Student: The target is a bacterial cupin with this sequence: MAKVEIKKVEKPWGYELIWAKSQKYAGKILHINKGQKLSLQHHKVKEETILVFRGKIEFIYENKNTKKLETVILSEGEAHHIEPLHKHRMIAIEDSDLFEVSTPELDDVVRFEDSYGRAPGN

The starting design is a 68-residue minibinder: GLTRELAELMISIFQAEIANREALKRRAARRRRPGGPPTEEEREAARNIARLRRMLRDFREFARRVLQ

Predicted complex (target, then binder):
Amino acid sequence: MAKVEIKKVEKPWGYELIWAKSQKYAGKILHINKGQKLSLQHHKVKEETILVFRGKIEFIYENKNTKKLETVILSEGEAHHIEPLHKHRMIAIEDSDLFEVSTPELDDVVRFEDSYGRAPGN
Amino acid sequence: GLTRELAELMISIFQAEIANREALKRRAARRRRPGGPPTEEEREAARNIARLRRMLRDFREFARRVLQ
Repeated sequence: MAKVEIKKVEKPWGYELIWAKSQKYAGKILHINKGQKLSLQHHKVKEETILVFRGKIEFIYENKNTKKLETVILSEGEAHHIEPLHKHRMIAIEDSDLFEVSTPELDDVVRFEDSYGRAPGN
Repeated sequence: GLTRELAELMISIFQAEIANREALKRRAARRRRPGGPPTEEEREAARNIARLRRMLRDFREFARRVLQ
């Protein structure tokens, strides 16, 4: 029988709430405290979409064609898709709640820049 | 932004997670003593079902507002 407990994972920038996990998909809520910066990172195989449920974030991502980092502001109701190997970073302009739906590889993280000194995949 | 496809995927995942826990709750209820109180497994499943139903309701209201 699979675990049914909704799991909260503390992070230096806020927390994750893992509310769904299967062999095919995962569902998380990310709560990001105002002013916090997530790592600049990519995933080797994990594919995901983020959706701003509350708040506002600065979303930094690698343009696949130019290889340059671009920035967009995502507000309530806006979403962004993140393909494998695509560098991205989020900065909370306000306290923010995001939905993330993804493939199930939750430990698949390669960090390029991290404001909190964390090891890759942590 | 939010598309109909993404909203439908999110709703499907919420519904699947609720259904899984409803099945768990039913299995736990069969172990309850006749006339006795719900088991701890039943109560935990019920709390998780209630939480997921509130999340789904809030998400449906959010999606309706954003997609209209």

How does it sit on the target?

Tutor: It lays two helices across the target's strands. Binder Met10, Ile13, Phe14, Leu52, Met55 and Phe59 cover a hydrophobic surface around target Trp19 and Phe99. At one end, binder Phe62 rests by target Phe53, and binder Arg65 pairs with target Glu76. At the other, both helices meet the target's N-terminal stretch. All structures and binding effects here are calculated, and would take experiments to confirm.

Student: Binder Arg21 touches target Val4 and hydrogen-bonds to its backbone, while binder Arg51 lies against target Ile6 and Leu17. Is predicted binding weaker or stronger with R21N and R51F?

Tutor: Stronger, so this mutant becomes the parent sequence, the basis for further substitutions and comparisons. Asn21 has no lasting contact, Phe51 keeps both of the arginine's partners, and binder Met55 shifts from target Trp19 to Phe99. An aromatic ring probably suits those nonpolar partners better than a charged group, though neither substitution is tested alone.

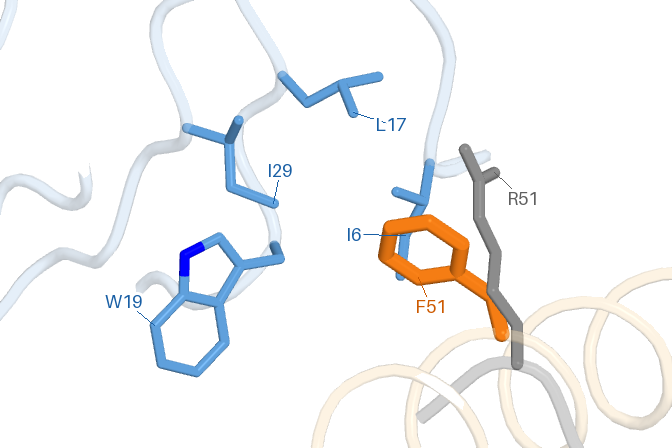
R51F beside target Ile6, Leu17, Trp19 and Ile29, with the old side chain gray, the new one orange and target residues blue. Dashes in these pictures mark polar contacts in a single prediction; only those that persist from model to model count as bonds in the text.

Student: Binder Glu17 rests on target Ala20, and binder Asn20 grazes target Met1. Is modelled binding preserved with E17Q and N20E?

Tutor: No, it's reduced, and the parent sequence stays. Gln17 still meets target Ala20, and Glu20 just brushes target Val4. Such similar contacts don't explain the drop.

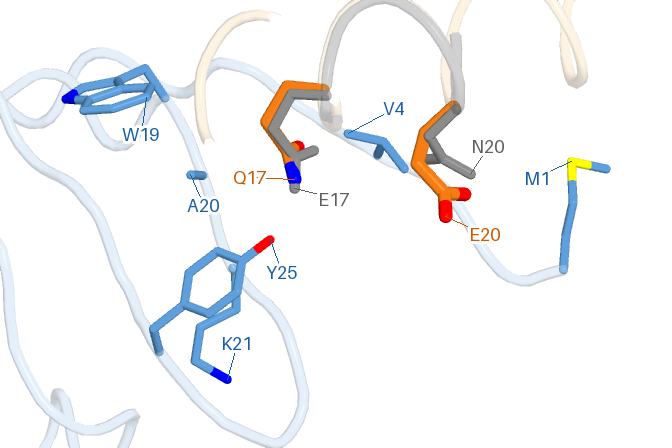
E17Q and N20E with target Met1, Val4, Trp19 and Ala20.

Student: Binder Glu44 touches target Lys3 and Glu5, close to the latter's negative charge. Does E44Q compromise predicted recognition?

Tutor: No, predicted recognition improves, and E44Q joins the parent sequence. Gln44 hydrogen-bonds to the backbone of target Lys3 and contacts Val4 and Glu5, while binder Asn48 gains a hydrogen bond to the backbone of target Ile6. The amide likely relieves charge repulsion while supplying a hydrogen-bond donor.

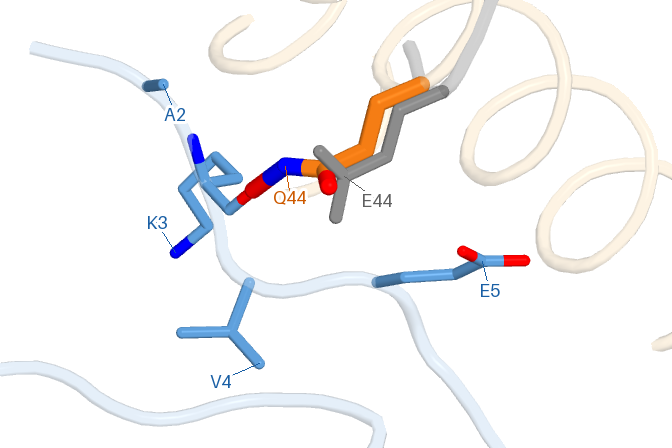
E44Q alongside target Ala2, Lys3, Val4 and Glu5.

Student: Binder Asn48 now hydrogen-bonds to the backbone of target Val4 and Ile6, and leans on Ile6. If the binder carried N48E, would its computed binding get stronger?

Tutor: No, it would be expected to weaken sharply, so Asn48 stays. The mutant has no reliable placement on the target. An asparagine side chain can both donate and accept hydrogen bonds, whereas a charged glutamate only accepts, which plausibly spoils the match with the backbone.

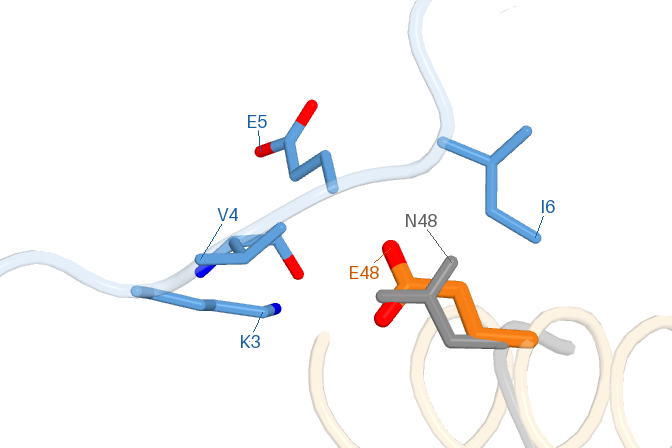
N48E next to target Lys3, Val4, Glu5 and Ile6.

Student: Weaker or stronger in the predictions: the binder with N48M at that same backbone-bonding position?

Tutor: Much weaker, and it is set aside. Met48 touches target Glu5 and Ile6 but makes no backbone hydrogen bonds, and binder Leu52 loses target Ile6. Nonpolar contact apparently cannot replace those bonds.

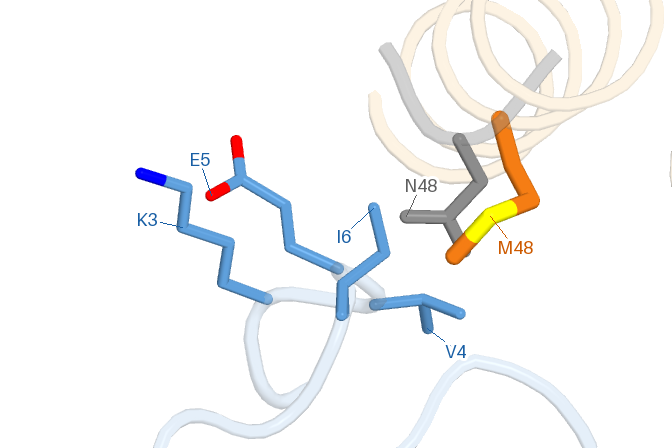
N48M with the target stretch from Lys3 to Ile6.

Student: Binder Phe62 nestles against target Leu51, Phe53, Glu76 and Gly77. Is predicted binding preserved in the F62V mutant?

Tutor: No, it's greatly reduced, and Phe62 is kept. No dependable bound arrangement emerges. Valine is probably too small to span the patch that the ring covers, and it also favors helices less.

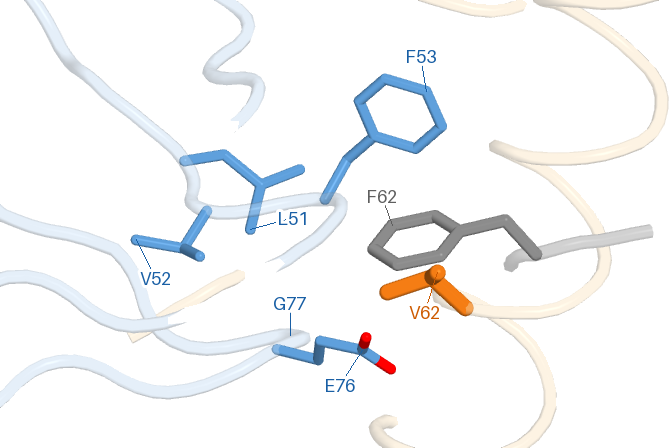
F62V among target Leu51, Phe53, Glu76 and Gly77.

Student: Back at binder Asn48, with its bonds to target Val4 and Ile6, does N48K compromise modelled recognition?

Tutor: Yes, severely, so the parent sequence is unchanged. Lys48 touches target Ile6 without the backbone bonds. Binder Phe51 also loses target Leu17, and binder Leu52 loses target Ile6. With acidic, nonpolar and basic replacements all faring badly, the short amide seems to be what fits.

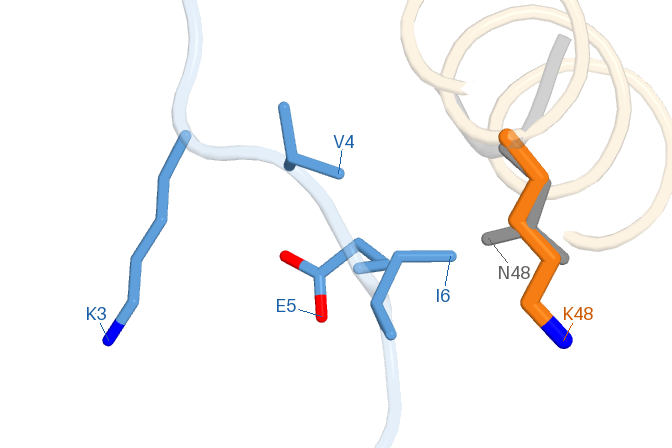
N48K near target Lys3, Val4, Glu5 and Ile6.

Student: Binder Phe14 contacts target Trp19 and Phe99, and binder Glu17, besides touching target Ala20, now forms a salt bridge with target Lys3. With F14Y and E17Q, would computed binding get stronger?

Tutor: No, it is predicted to weaken greatly, and neither is kept. The binder's position becomes uncertain. Tyrosine may push a hydroxyl into a nonpolar site, and glutamine lacks the charge for the salt bridge, but their effects can't be separated.

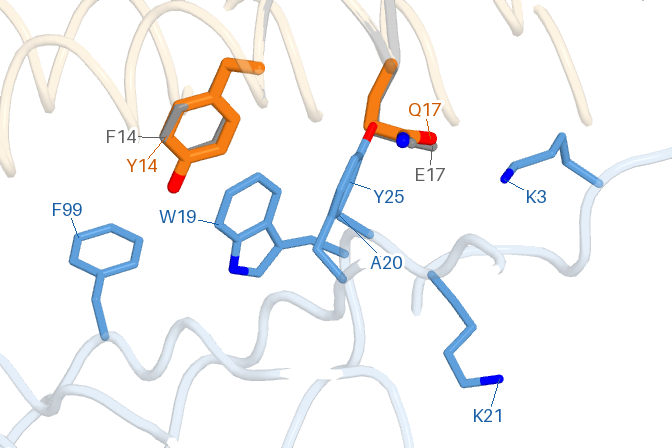
F14Y and E17Q laid onto the parent sequence's pose, with target Lys3, Trp19, Ala20 and Phe99.

Student: Binder Leu6 sits against target Thr49. Is the L6R mutant expected to bind more weakly or more strongly?

Tutor: Far more weakly, so Leu6 remains. No convincing complex is predicted. A long, charged side chain may be hard to accommodate beside the hydrophobic center of the interface.

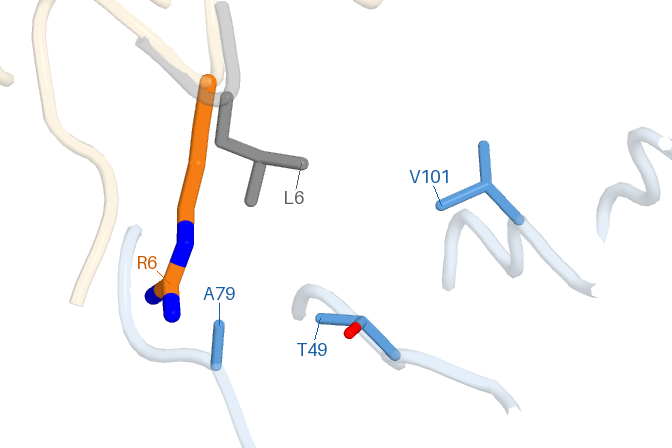
L6R beside target Thr49, Ala79 and Val101.

Student: Binder Ile13 touches target Trp19 and Tyr25, and binder Arg65 has its salt bridge to target Glu76. Is modelled binding preserved with I13M and R65V?

Tutor: Yes, essentially preserved, though the parent sequence stays as it is. Met13 keeps both aromatic partners and adds target Val101, while Val65 makes no persistent contact. Binder Glu41 picks up target Met1, and binder Met10 loses target Trp19. Either both substitutions matter little, or gains offset losses.

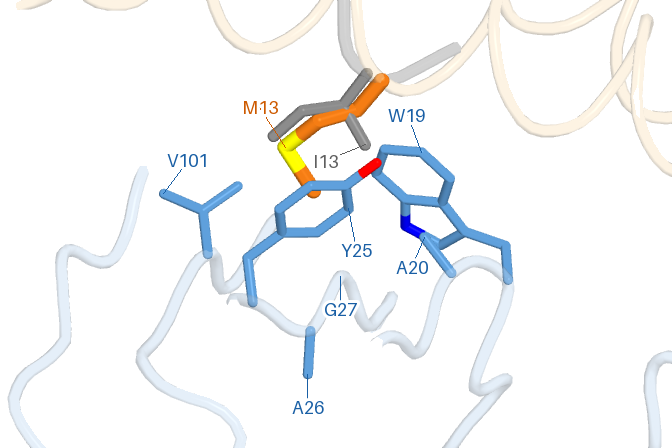
I13M with target Trp19, Tyr25 and Val101.

Student: Binder Phe59 lies on target Leu51 and Phe99, and binder Phe62 covers target Leu51, Phe53, Glu76 and Gly77. Do F59I and F62V compromise predicted recognition?

Tutor: Yes, heavily, and both rings stay. The mutant can't be placed with any certainty. Since F62V alone already causes a large predicted loss, this says little about F59I.

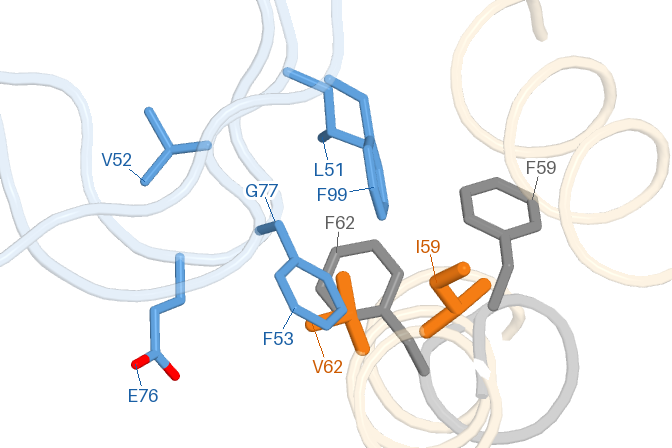
F59I and F62V with target Leu51, Phe53, Glu76 and Phe99.

Student: Binder Leu52 contacts target Ile6 and Trp19, and binder Arg65 pairs with target Glu76. If the binder carried L52M and R65K, would its modelled binding get stronger?

Tutor: No, it would fall steeply in the predictions, so neither carries forward. There is no trustworthy structure to inspect. Losing Arg65 is tolerated alongside I13M, so the loss of leucine's branched shape is the likelier cause, but this pair doesn't establish that.

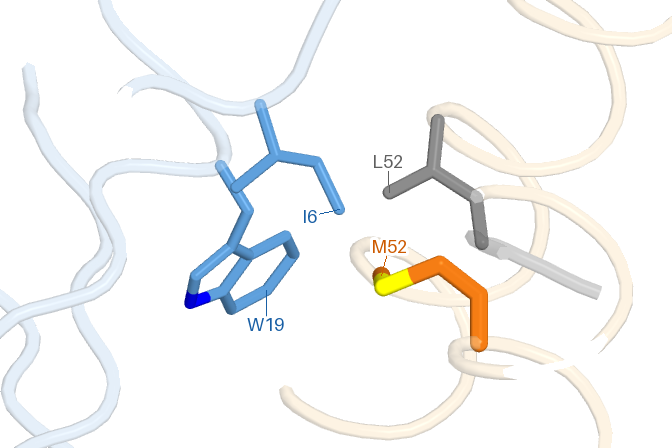
L52M next to target Ile6 and Trp19.

Student: Binder Ile13 meets target Trp19 and Tyr25, while binder Gln44 bonds to the backbone of target Lys3 and touches Val4 and Glu5. Weaker or stronger, as computed: the binder with I13F and Q44R?

Tutor: Much weaker, and both are dropped. The bound geometry is unresolved. Phenylalanine might crowd the target's aromatics, and arginine might disturb the backbone bond. Either or both could be responsible.

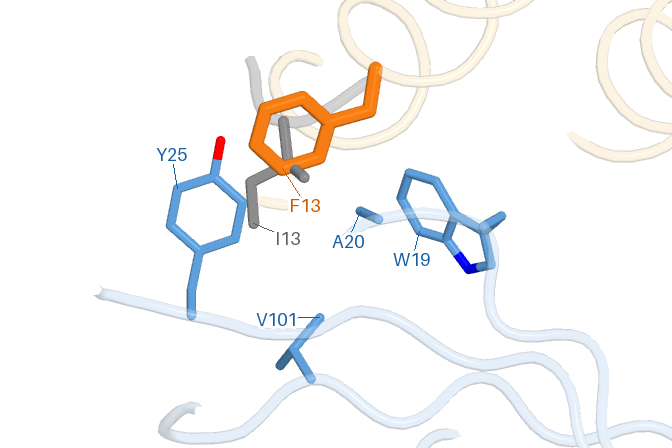
I13F among target Trp19, Ala20, Tyr25 and Val101.

Student: In the current parent sequence, binder Asn20 only skims target Lys3. Is predicted binding preserved with N20E alone?

Tutor: Preserved and improved, so N20E enters the parent sequence. Glu20 lies against target Lys3 and forms a salt bridge with it, the likely source of the gain. That casts suspicion on E17Q in their earlier pairing, although that mutant also lacks Gln44.

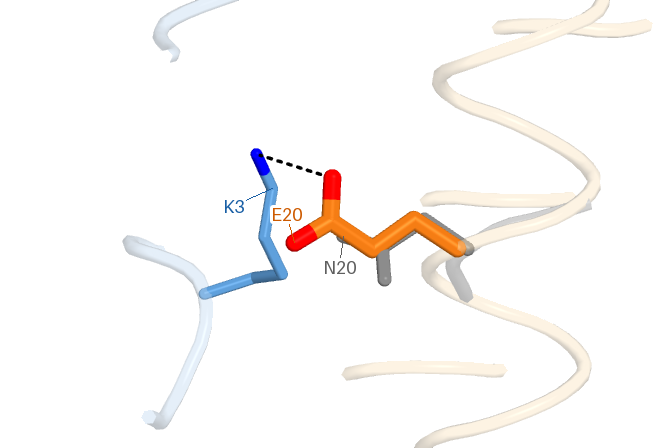
N20E beside target Lys3.

Student: Binder Arg65 still pairs with target Glu76. Does R65K by itself compromise modelled recognition?

Tutor: No, it is about the same, and the parent sequence keeps Arg65. Lys65 has no stable contact, and binder Phe62 loses touch with target Glu76. The salt bridge therefore seems dispensable, which further implicates L52M in the earlier pair.

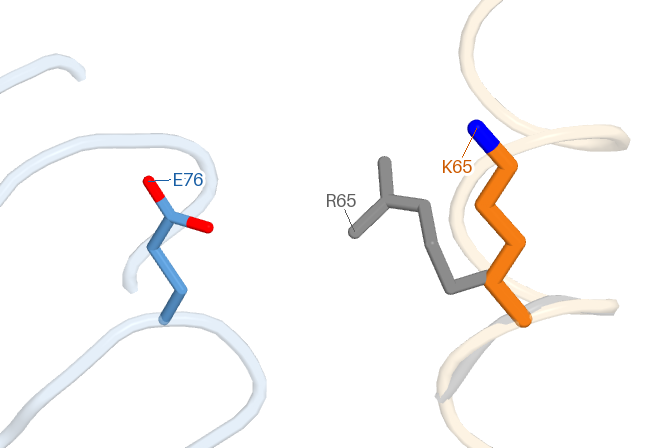
R65K beside target Glu76.

Student: Binder Ile13 rests on target Trp19 and Tyr25, and binder Glu17 pairs with target Lys3 and touches Ala20. With I13A and E17F, would computed binding get stronger?

Tutor: No, a large weakening is predicted, and neither is adopted. The mutant finds no well-defined position. Alanine presumably gives up packing and phenylalanine removes a charge pair, but the share of each is unknown.

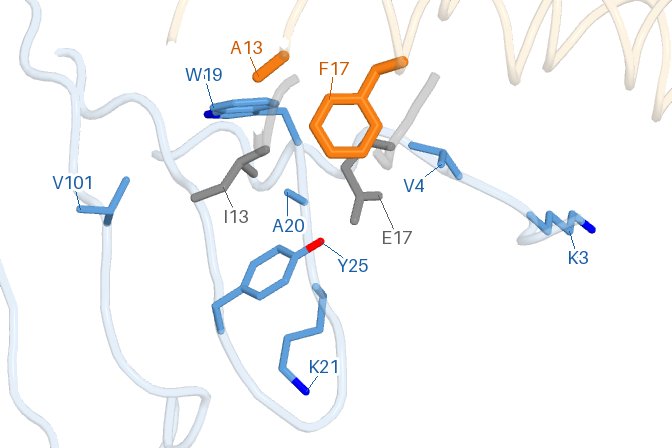
I13A and E17F with target Lys3, Trp19, Ala20 and Tyr25.

Student: Which sequence ranks highest overall?

Tutor: The one carrying N20E, R21N, E44Q and R51F, predicted to bind far better than the starting design: GLTRELAELMISIFQAEIAENEALKRRAARRRRPGGPPTEEERQAARNIAFLRRMLRDFREFARRVLQ

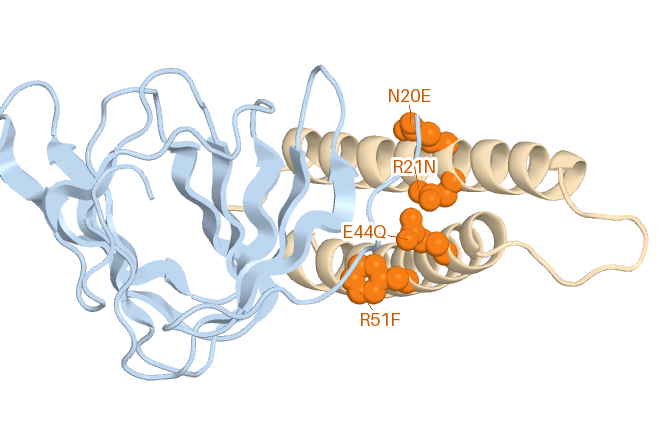
The whole final complex, with the target pale blue, the binder pale orange and side chains that differ from the start as orange spheres.

Student: So what does this target want from a binder?

Tutor: The predictions favor nonpolar side chains over the target's strands. Binder Met10, Ile13, Phe14, Leu52, Met55 and Phe59 cover the surface around target Trp19 and Phe99, with binder Phe51 on target Ile6 and Leu17, though their individual contributions aren't isolated. The clearest case for a large ring is binder Phe62.

Along the target's N-terminal stretch, they favor amides that bond to the backbone, at binder Gln44 and especially Asn48. They also favor complementary charges: binder Glu17 and Glu20 pair with target Lys3, and binder Arg47 with target Glu5. Binder position 65 appears more forgiving.

They argue against an acid at binder position 44, arginine at 6, valine at 62, and longer charged or nonpolar side chains at 48. Less certainly, since the evidence comes from paired substitutions, they also discourage removing the charge at binder position 17, greatly changing the size at 13, or using tyrosine at 14 or methionine at 52.